# Side-chain preferences of a nanobody against a leucine rich repeat protein

The target was a leucine rich repeat protein, of which this sequence may represent a single domain: MIPTDLYRYSPEQRQALADDPTTSPALLRQLAGDSLTWIKVSVASNPSTPEDVLCDLAHTGDTLLRLMIAENPSTPSDLLDELSLTDDPDILFALLTHPHTSDSLARSLGKRLHHIEQARG

The site was a largely helical surface, with a hydrophobic centre bordered by loops and charged side chains. The binder was a nanobody of 124 residues, which began as: QVQLVESGGGLVQAGGSLRLSCAASGRTDSINAMGWFRQAPGKEREFVAAIIPIVDLPYYADSVKGRFTISRDNAKNTVYLQMNSLKPEDTAVYYCAALTQPGRGRLASRYDYWGQGTQVTVSS

Folding the sequences together gives this model.
Amino acid sequence: MIPTDLYRYSPEQRQALADDPTTSPALLRQLAGDSLTWIKVSVASNPSTPEDVLCDLAHTGDTLLRLMIAENPSTPSDLLDELSLTDDPDILFALLTHPHTSDSLARSLGKRLHHIEQARG
Amino acid sequence: QVQLVESGGGLVQAGGSLRLSCAASGRTDSINAMGWFRQAPGKEREFVAAIIPIVDLPYYADSVKGRFTISRDNAKNTVYLQMNSLKPEDTAVYYCAALTQPGRGRLASRYDYWGQGTQVTVSS
């Protein structure tokens, strides 16, 4: 695939492409490399974003991106397992409500989130 | 489609208690969390409490922790909010909400379905 000339587009136009679930996987891959964080956030939230792109975004370690990926209904179970290695209650809650989270993982996460919330109170 | 109906609001003196109920009907198998939000006049809707059915896990805003208890009746698809030690600042319209997609339990914009609201008024 020949890369699209994205710097011809305004930040608003690039965000609109990143938000659009019909945007091609190839274009979403390009947008995942955008310098603007909120465009990457839109890519992480897009149900059409390829699984490898979601993995790459999660591996940046950015907490907001990891949260968006945990909230993405298309995120594969293997990546959810990886995201579960955190004490962030927002990520854990998103995983507990995710359709690809297994029952056994959900039970483990429930115990962990309960403990985290008890330690805070 | 999910329908939510709240009940149990009313007028109570400071220090008193009320119990709110939220009955869910329709596609209740799609509900991943149920929660309570409240809105005082002139303020934004704020998170109060949520419960995650698959693990029966309650989750509270700091402002109500220790005073409010959220619980669920599995057989009736009903969630309760027991509100104790009520204060005038708890005065608000209380809304039940359902989360049917992955999301943060504290974030109102993630909730897809909402009840009509029930007024809670705490007098001094």

All structures, and all verdicts on whether binding rose, fell or held steady, came from computation rather than measurement. Numbering is sequential along each chain and follows no antibody scheme. Each design was made from, and compared with, the best design so far, called the template.

## The CDR3 turn and the CDR2 face

The first design changed binder glycine 103 to leucine, in CDR3, where the glycine backbone hydrogen-bonded to target Thr97. Next to the template, this variant was predicted to bind far worse. No reliable complex emerged, suggesting that the turn needed glycine's small size or backbone freedom.

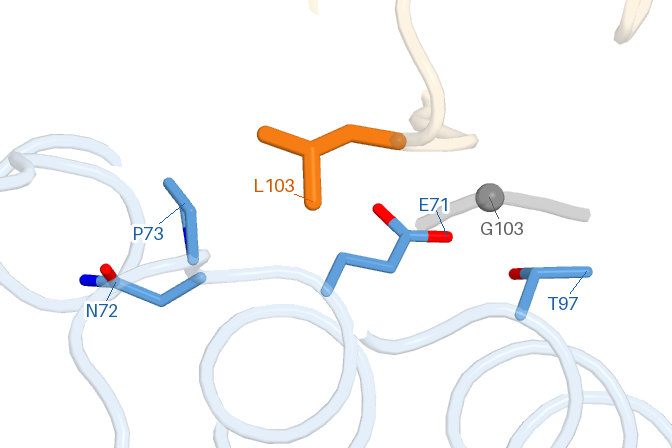
Glycine 103 to leucine near target Glu71, Pro73 and Thr97, with the old residue gray, the new one orange and the target blue. Only one of the repeated predictions is pictured each time, with dashes for its possible hydrogen bonds; the text counts only contacts that most of the models share.

Two CDR2 mutations followed: isoleucine 54 to proline and tyrosine 59 to methionine. The isoleucine had grazed target Leu96, Asp103 and Ala106, while the tyrosine lay against Phe93 and Glu117. Predicted engagement of the target waned sharply, and the binder found no convincing placement. Proline may have distorted the loop, although either mutation could have been responsible.

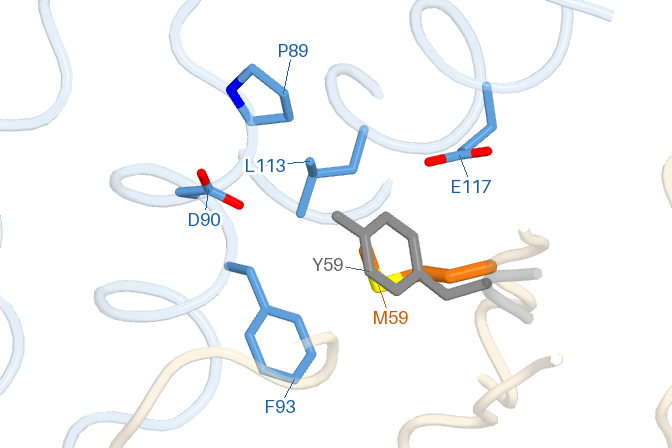
Tyrosine 59 to methionine beside target Phe93, Leu113 and Glu117.

Alanine 50 to methionine enlarged a CDR2 residue that only brushed target Phe93. The change seemed to hurt modelled binding. Methionine packed against Phe93, and binder Leu57 and Tyr59 gained contacts, but binder Ala33 lost Phe93 and Val55 lost target Leu96 and Gly110. The added bulk apparently displaced useful packing nearby.

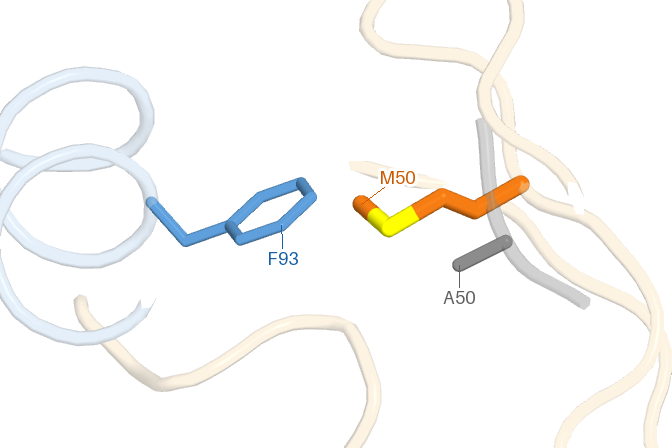
Alanine 50 to methionine next to target Phe93.

The next design combined isoleucine 52 to tryptophan, glycine 103 to aspartate and arginine 110 to tyrosine. The original residues had respectively packed on target Phe93 and Leu96, hydrogen-bonded to Thr97 and formed a salt bridge with Glu71. The computed affinity trailed far behind the template's, with no dependable binding geometry. Losing Gly103 again was a plausible cause, but the three effects could not be separated.

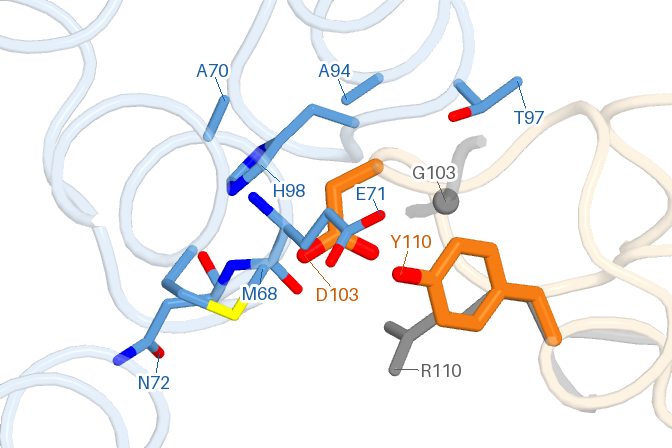
Arginine 110 to tyrosine and glycine 103 to aspartate, overlaid on the template's pose near target Glu71, Ala94 and Thr97.

## Around target Thr97 and Phe93

Asparagine 32 to lysine, in CDR1, was paired with tyrosine 59 to phenylalanine. The asparagine had touched target Thr97 and hydrogen-bonded to its backbone, and the tyrosine had rested on Phe93 and Glu117. Predicted affinity increased, and this design became the template. Lysine kept the Thr97 packing without the hydrogen bond, while phenylalanine added target Leu113 to its contacts and binder Leu57 reached target Gly110. Broader hydrophobic packing may have helped, though neither mutation was tested alone.

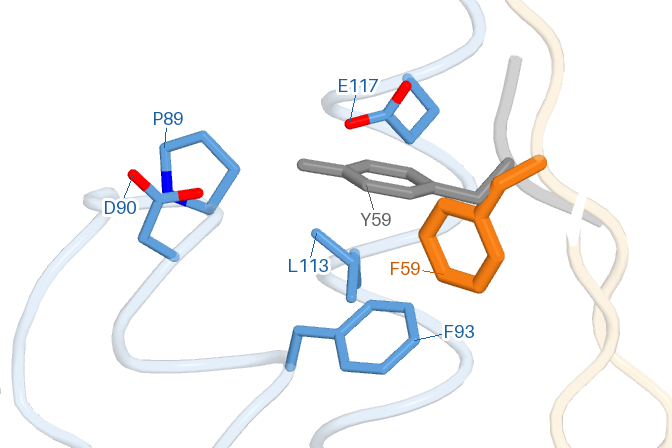
Tyrosine 59 to phenylalanine among target Phe93, Leu113 and Glu117.

Leucine 99 to glycine removed a CDR3 side chain that leaned on target Thr97. The mutation was classed as strongly affinity-reducing in the prediction. Glycine made no lasting contact, and binder Ala33, Leu57 and Lys65 each lost an interaction. Such scattered losses suggested that the leucine also braced the surrounding loops.

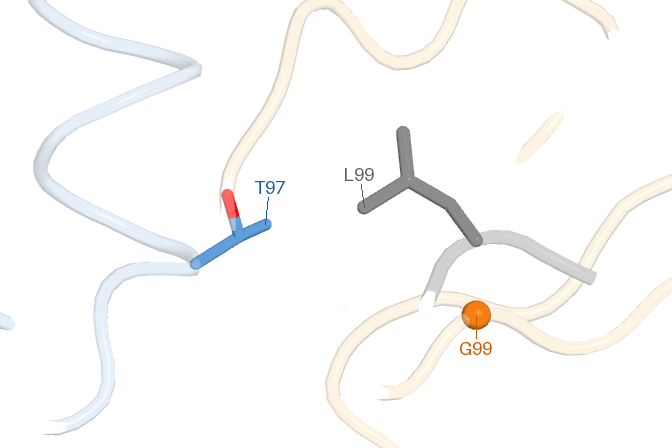
Leucine 99 to glycine beside target Thr97.

Arginine 110 to glycine, also in CDR3, deleted a side chain that formed a salt bridge with target Glu71. This variant was predicted to bind about as well as the template, which was retained. The bridge vanished, as did a backbone hydrogen bond from binder Arg104 to Glu71. The side chain of Arg104 still paired with that glutamate, perhaps making a second arginine redundant.

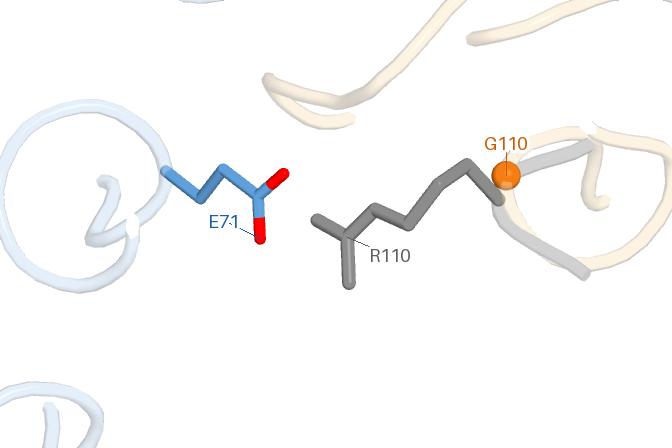
Arginine 110 to glycine near target Glu71.

Isoleucine 52 to phenylalanine placed a ring where the binder met target Phe93 and Leu96. Modelled engagement weakened greatly. The ring kept both contacts and added Thr97, yet binder Ala33 lost its hold on Phe93. As at position 50, a larger residue seemed to crowd the centre, and additional contacts did not mean a better fit.

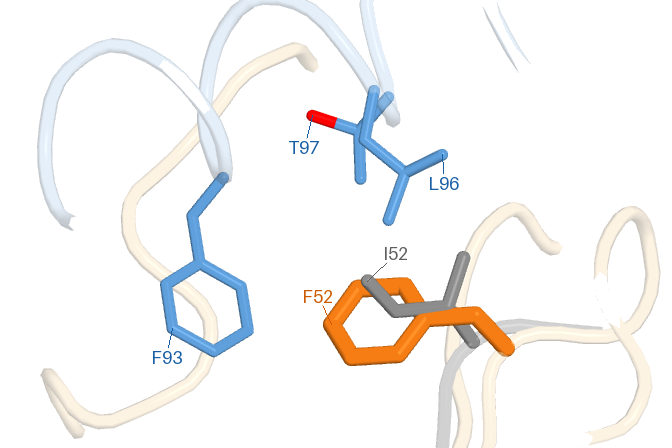
Isoleucine 52 to phenylalanine against target Phe93, Leu96 and Thr97.

Phenylalanine 59 to serine was then combined with proline 102 to tyrosine. The phenylalanine had covered target Phe93, Leu113 and Glu117, and the CDR3 proline had nestled among Glu71, Pro73, His98 and Pro99. Together the changes appeared to hurt badly, with no credible complex predicted. Serine probably gave up hydrophobic cover, and tyrosine may have overfilled the proline's niche.

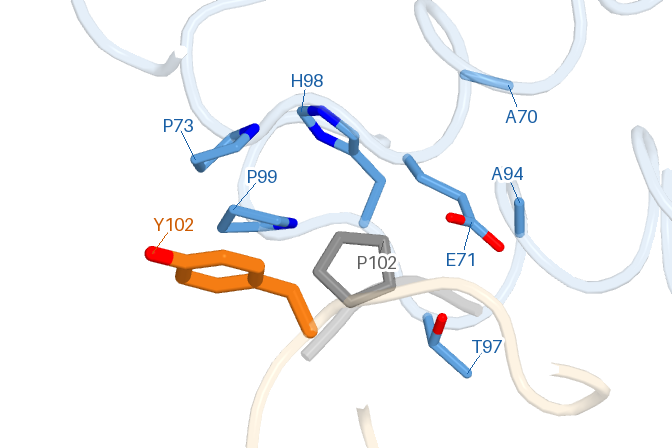
Proline 102 to tyrosine among target Glu71, Pro73, His98 and Pro99.

Glycine 103 to asparagine and glycine 105 to asparagine altered the CDR3 turn together. In this template, the backbone of the former hydrogen-bonded to target Ala94 and Thr97, while the latter skimmed Phe93. The expected affinity fell far short of the template's, and the binder could not be placed with confidence. Position 105 may have contributed, but the result again fitted a need for glycine at 103.

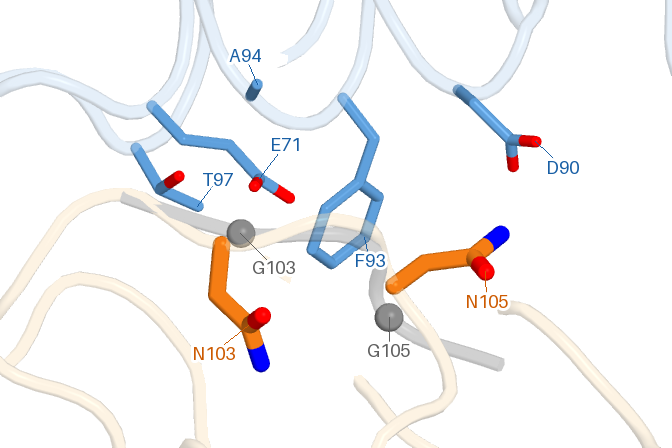
Glycine 103 to asparagine and glycine 105 to asparagine near target Phe93, Ala94 and Thr97.

## The polar rim and the loops beside it

Isoleucine 54 to arginine replaced a CDR2 residue in only glancing contact with target Leu96, Asp103 and Ala106. Computed affinity rose, and the design became the template. Arginine formed a salt bridge with Asp103, packed on Ala106 and hydrogen-bonded to the backbone of target His98, Thr101 and Ser102. Its long, positively charged side chain evidently suited an acidic rim with exposed backbone oxygens, which isoleucine could not bond to.

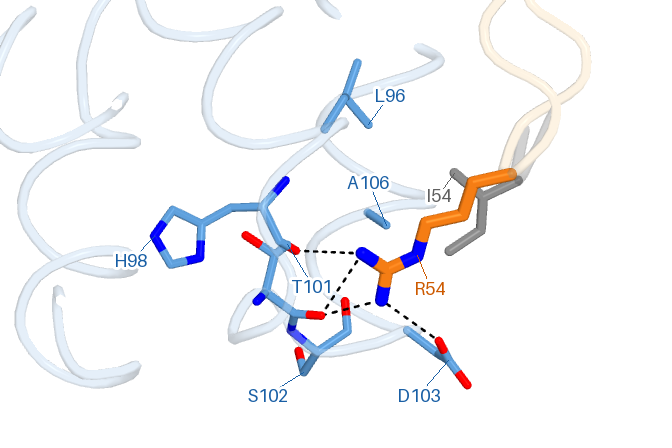
Isoleucine 54 to arginine beside target His98, Thr101, Ser102 and Asp103.

The following design carried proline 53 to leucine, phenylalanine 59 to tyrosine and arginine 110 to glycine. The proline had no steady partner, the phenylalanine touched target Phe93, Leu113 and Glu117, and the arginine paired with Glu71. The set was predicted to be affinity-enhancing, and all three were carried forward. Leu53 and Gly110 of the binder made no steady contact, while the restored tyrosine exchanged target Leu113 for Pro89. Binder Ala50 now packed on Phe93, Lys65 gained a salt bridge to Glu117, and Arg106 switched from Glu117 to Asp90. Removing the proline may have let CDR2 settle differently, but no single mutation could be credited.

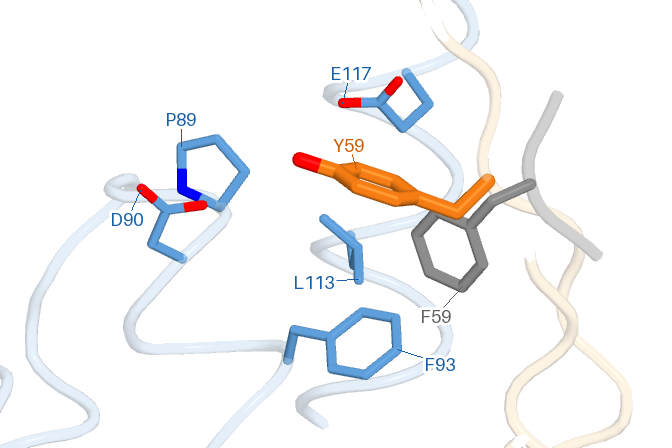
Phenylalanine 59 to tyrosine near target Pro89, Phe93 and Glu117.

Alanine 50 to methionine returned alongside valine 55 to threonine and leucine 99 to threonine. These positions had packed on target Phe93, on Leu96 and Ala106, and on Thr97, respectively. Beside the template, the variant was expected to bind far more weakly, and it yielded no trustworthy complex. Methionine had already been unfavorable alone, and the threonines probably compounded this by bringing hydroxyl groups into nonpolar contacts.

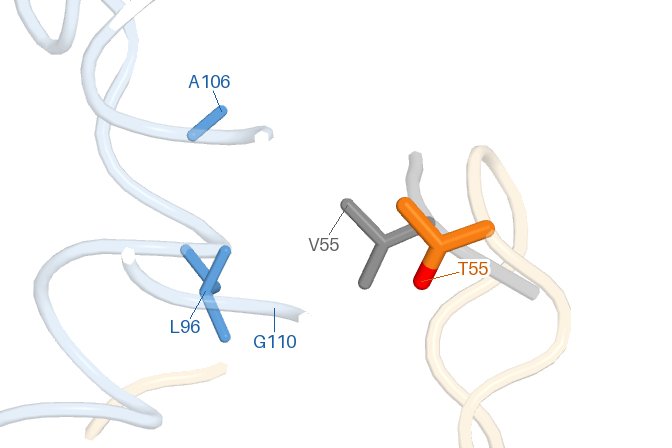
Valine 55 to threonine, overlaid on the template's pose near target Leu96, Ala106 and Gly110.

## The CDR3 niche and the Glu117 flank

Isoleucine 52 to valine, glutamine 101 to glycine and proline 102 to glycine shortened three side chains. The isoleucine had contacted target Phe93 and Leu96, the glutamine had grazed Pro73 and Thr97, and the proline had filled the niche of Glu71, Pro73, Thr97, His98 and Pro99. Predicted engagement dropped steeply. Valine no longer reached Leu96, and the two glycines kept only a faint touch on Thr97. Lost packing and a floppier CDR3 were both likely contributors.

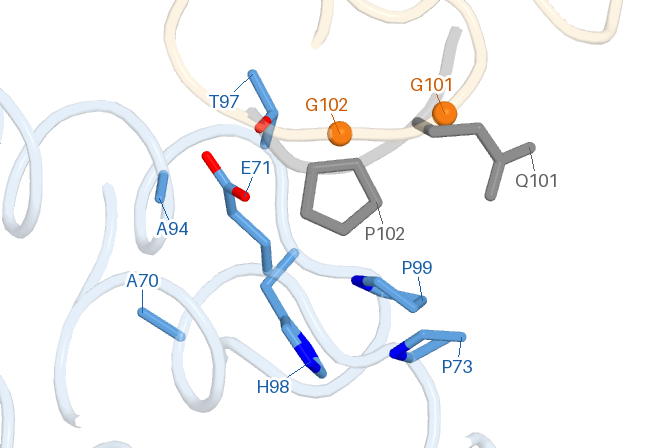
Proline 102 to glycine and glutamine 101 to glycine near target Pro73, Thr97 and His98.

Lysine 32 to arginine, at a contact with target Thr97, was joined by proline 102 to alanine in the same niche. The pair seemed to hurt computed binding severely. Arginine gained a hydrogen bond to the Thr97 backbone and reached target Pro99, but alanine retained only Glu71 and His98. The proline's shape and rigidity were probably missed, although its replacement was never tested alone.

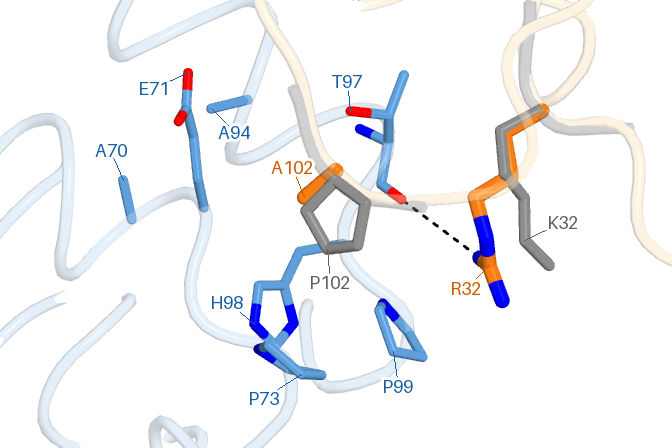
Proline 102 to alanine and lysine 32 to arginine near target Glu71, Thr97, His98 and Pro99.

Leucine 99 to proline and arginine 106 to threonine changed CDR3 residues that respectively packed on target Thr97 and formed a salt bridge with Asp90. The predicted affinity lay far below the template's, and no well-defined complex formed. Proline may have bent the base of the loop, while threonine could not supply the lost charge.

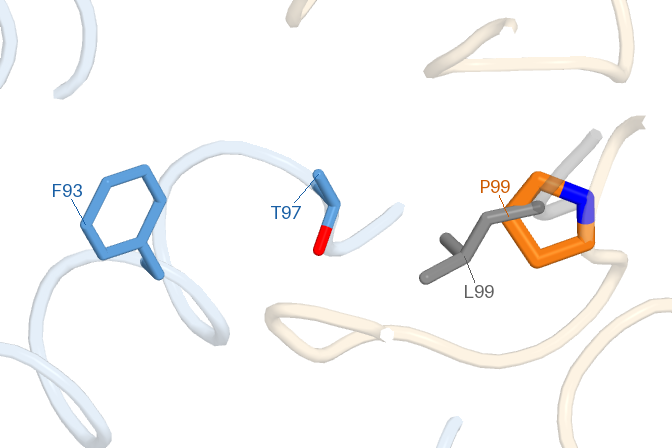
Leucine 99 to proline beside target Phe93 and Thr97.

Tyrosine 59 to leucine exchanged the ring resting on target Pro89, Phe93 and Glu117 for a smaller aliphatic group. Modelled affinity increased, and this design became the template. Leucine kept Phe93 and Glu117, binder Leu99 gained Phe93, and binder Arg106 took over the Glu117 salt bridge from Lys65. A compact hydrophobe may have allowed closer seating, although the mixed gains and losses did not fully explain the result.

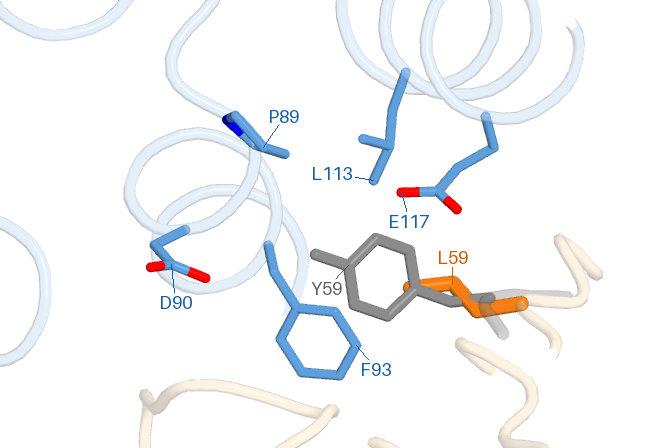
Tyrosine 59 to leucine near target Pro89, Phe93 and Glu117.

Leucine 57 to phenylalanine was paired with arginine 106 to tyrosine. The leucine had packed on target Leu113 and His114, and the arginine had bridged to Glu117 while lying close to the like-charged Arg120. The combination was judged strongly affinity-reducing in the computation. Phenylalanine added a Glu117 contact and tyrosine hydrogen-bonded to target Asp90, but the salt bridge disappeared, and binder Leu59 and Lys65 both lost Glu117. Crowding, loss of charge or both may have unsettled this flank.

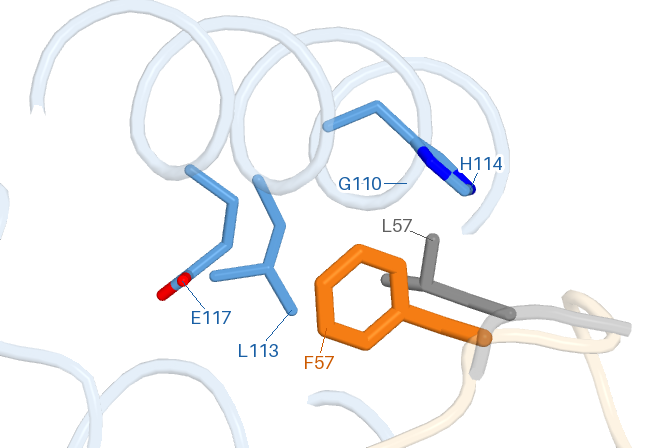
Leucine 57 to phenylalanine beside target Leu113, His114 and Glu117.

## The assembled interface

The best design overall was the template carrying leucine at position 59: QVQLVESGGGLVQAGGSLRLSCAASGRTDSIKAMGWFRQAPGKEREFVAAIILRVDLPLYADSVKGRFTISRDNAKNTVYLQMNSLKPEDTAVYYCAALTQPGRGRLASGYDYWGQGTQVTVSS

It differed from the start by asparagine 32 to lysine, proline 53 to leucine, isoleucine 54 to arginine, tyrosine 59 to leucine and arginine 110 to glycine. It was predicted to bind far better than the starting nanobody, through a confidently modelled interface.

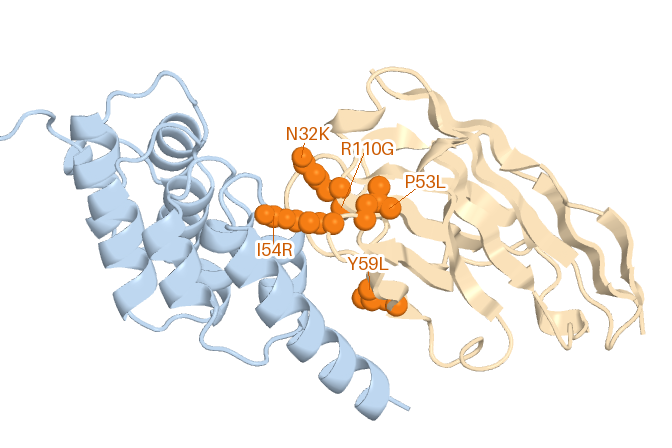
The final complex, with the target pale blue, the binder pale orange and the side chains that differ from the start as orange spheres.

The predictions favored covering target Phe93, Leu96 and Thr97 with small or aliphatic side chains: binder Ala33, Ile52, Val55, Leu59 and Leu99, with Ala50 alongside and Leu57 extending to target Leu113 and His114. In CDR3, they favored proline at 102 to fill the niche by target Pro73 and His98, and glycine at 103 for close backbone hydrogen bonding.

At the edges, the favored design offered arginine to the target's acids: binder Arg54 to Asp103 and the adjacent backbone, Arg104 to Glu71, and Arg106 to Glu117. Only the benefit of Arg54 was isolated, and binder Arg110 appeared dispensable. The predictions argued against added bulk at binder positions 50 and 52, stripping the side chain from 99, and replacing Pro102 or Gly103.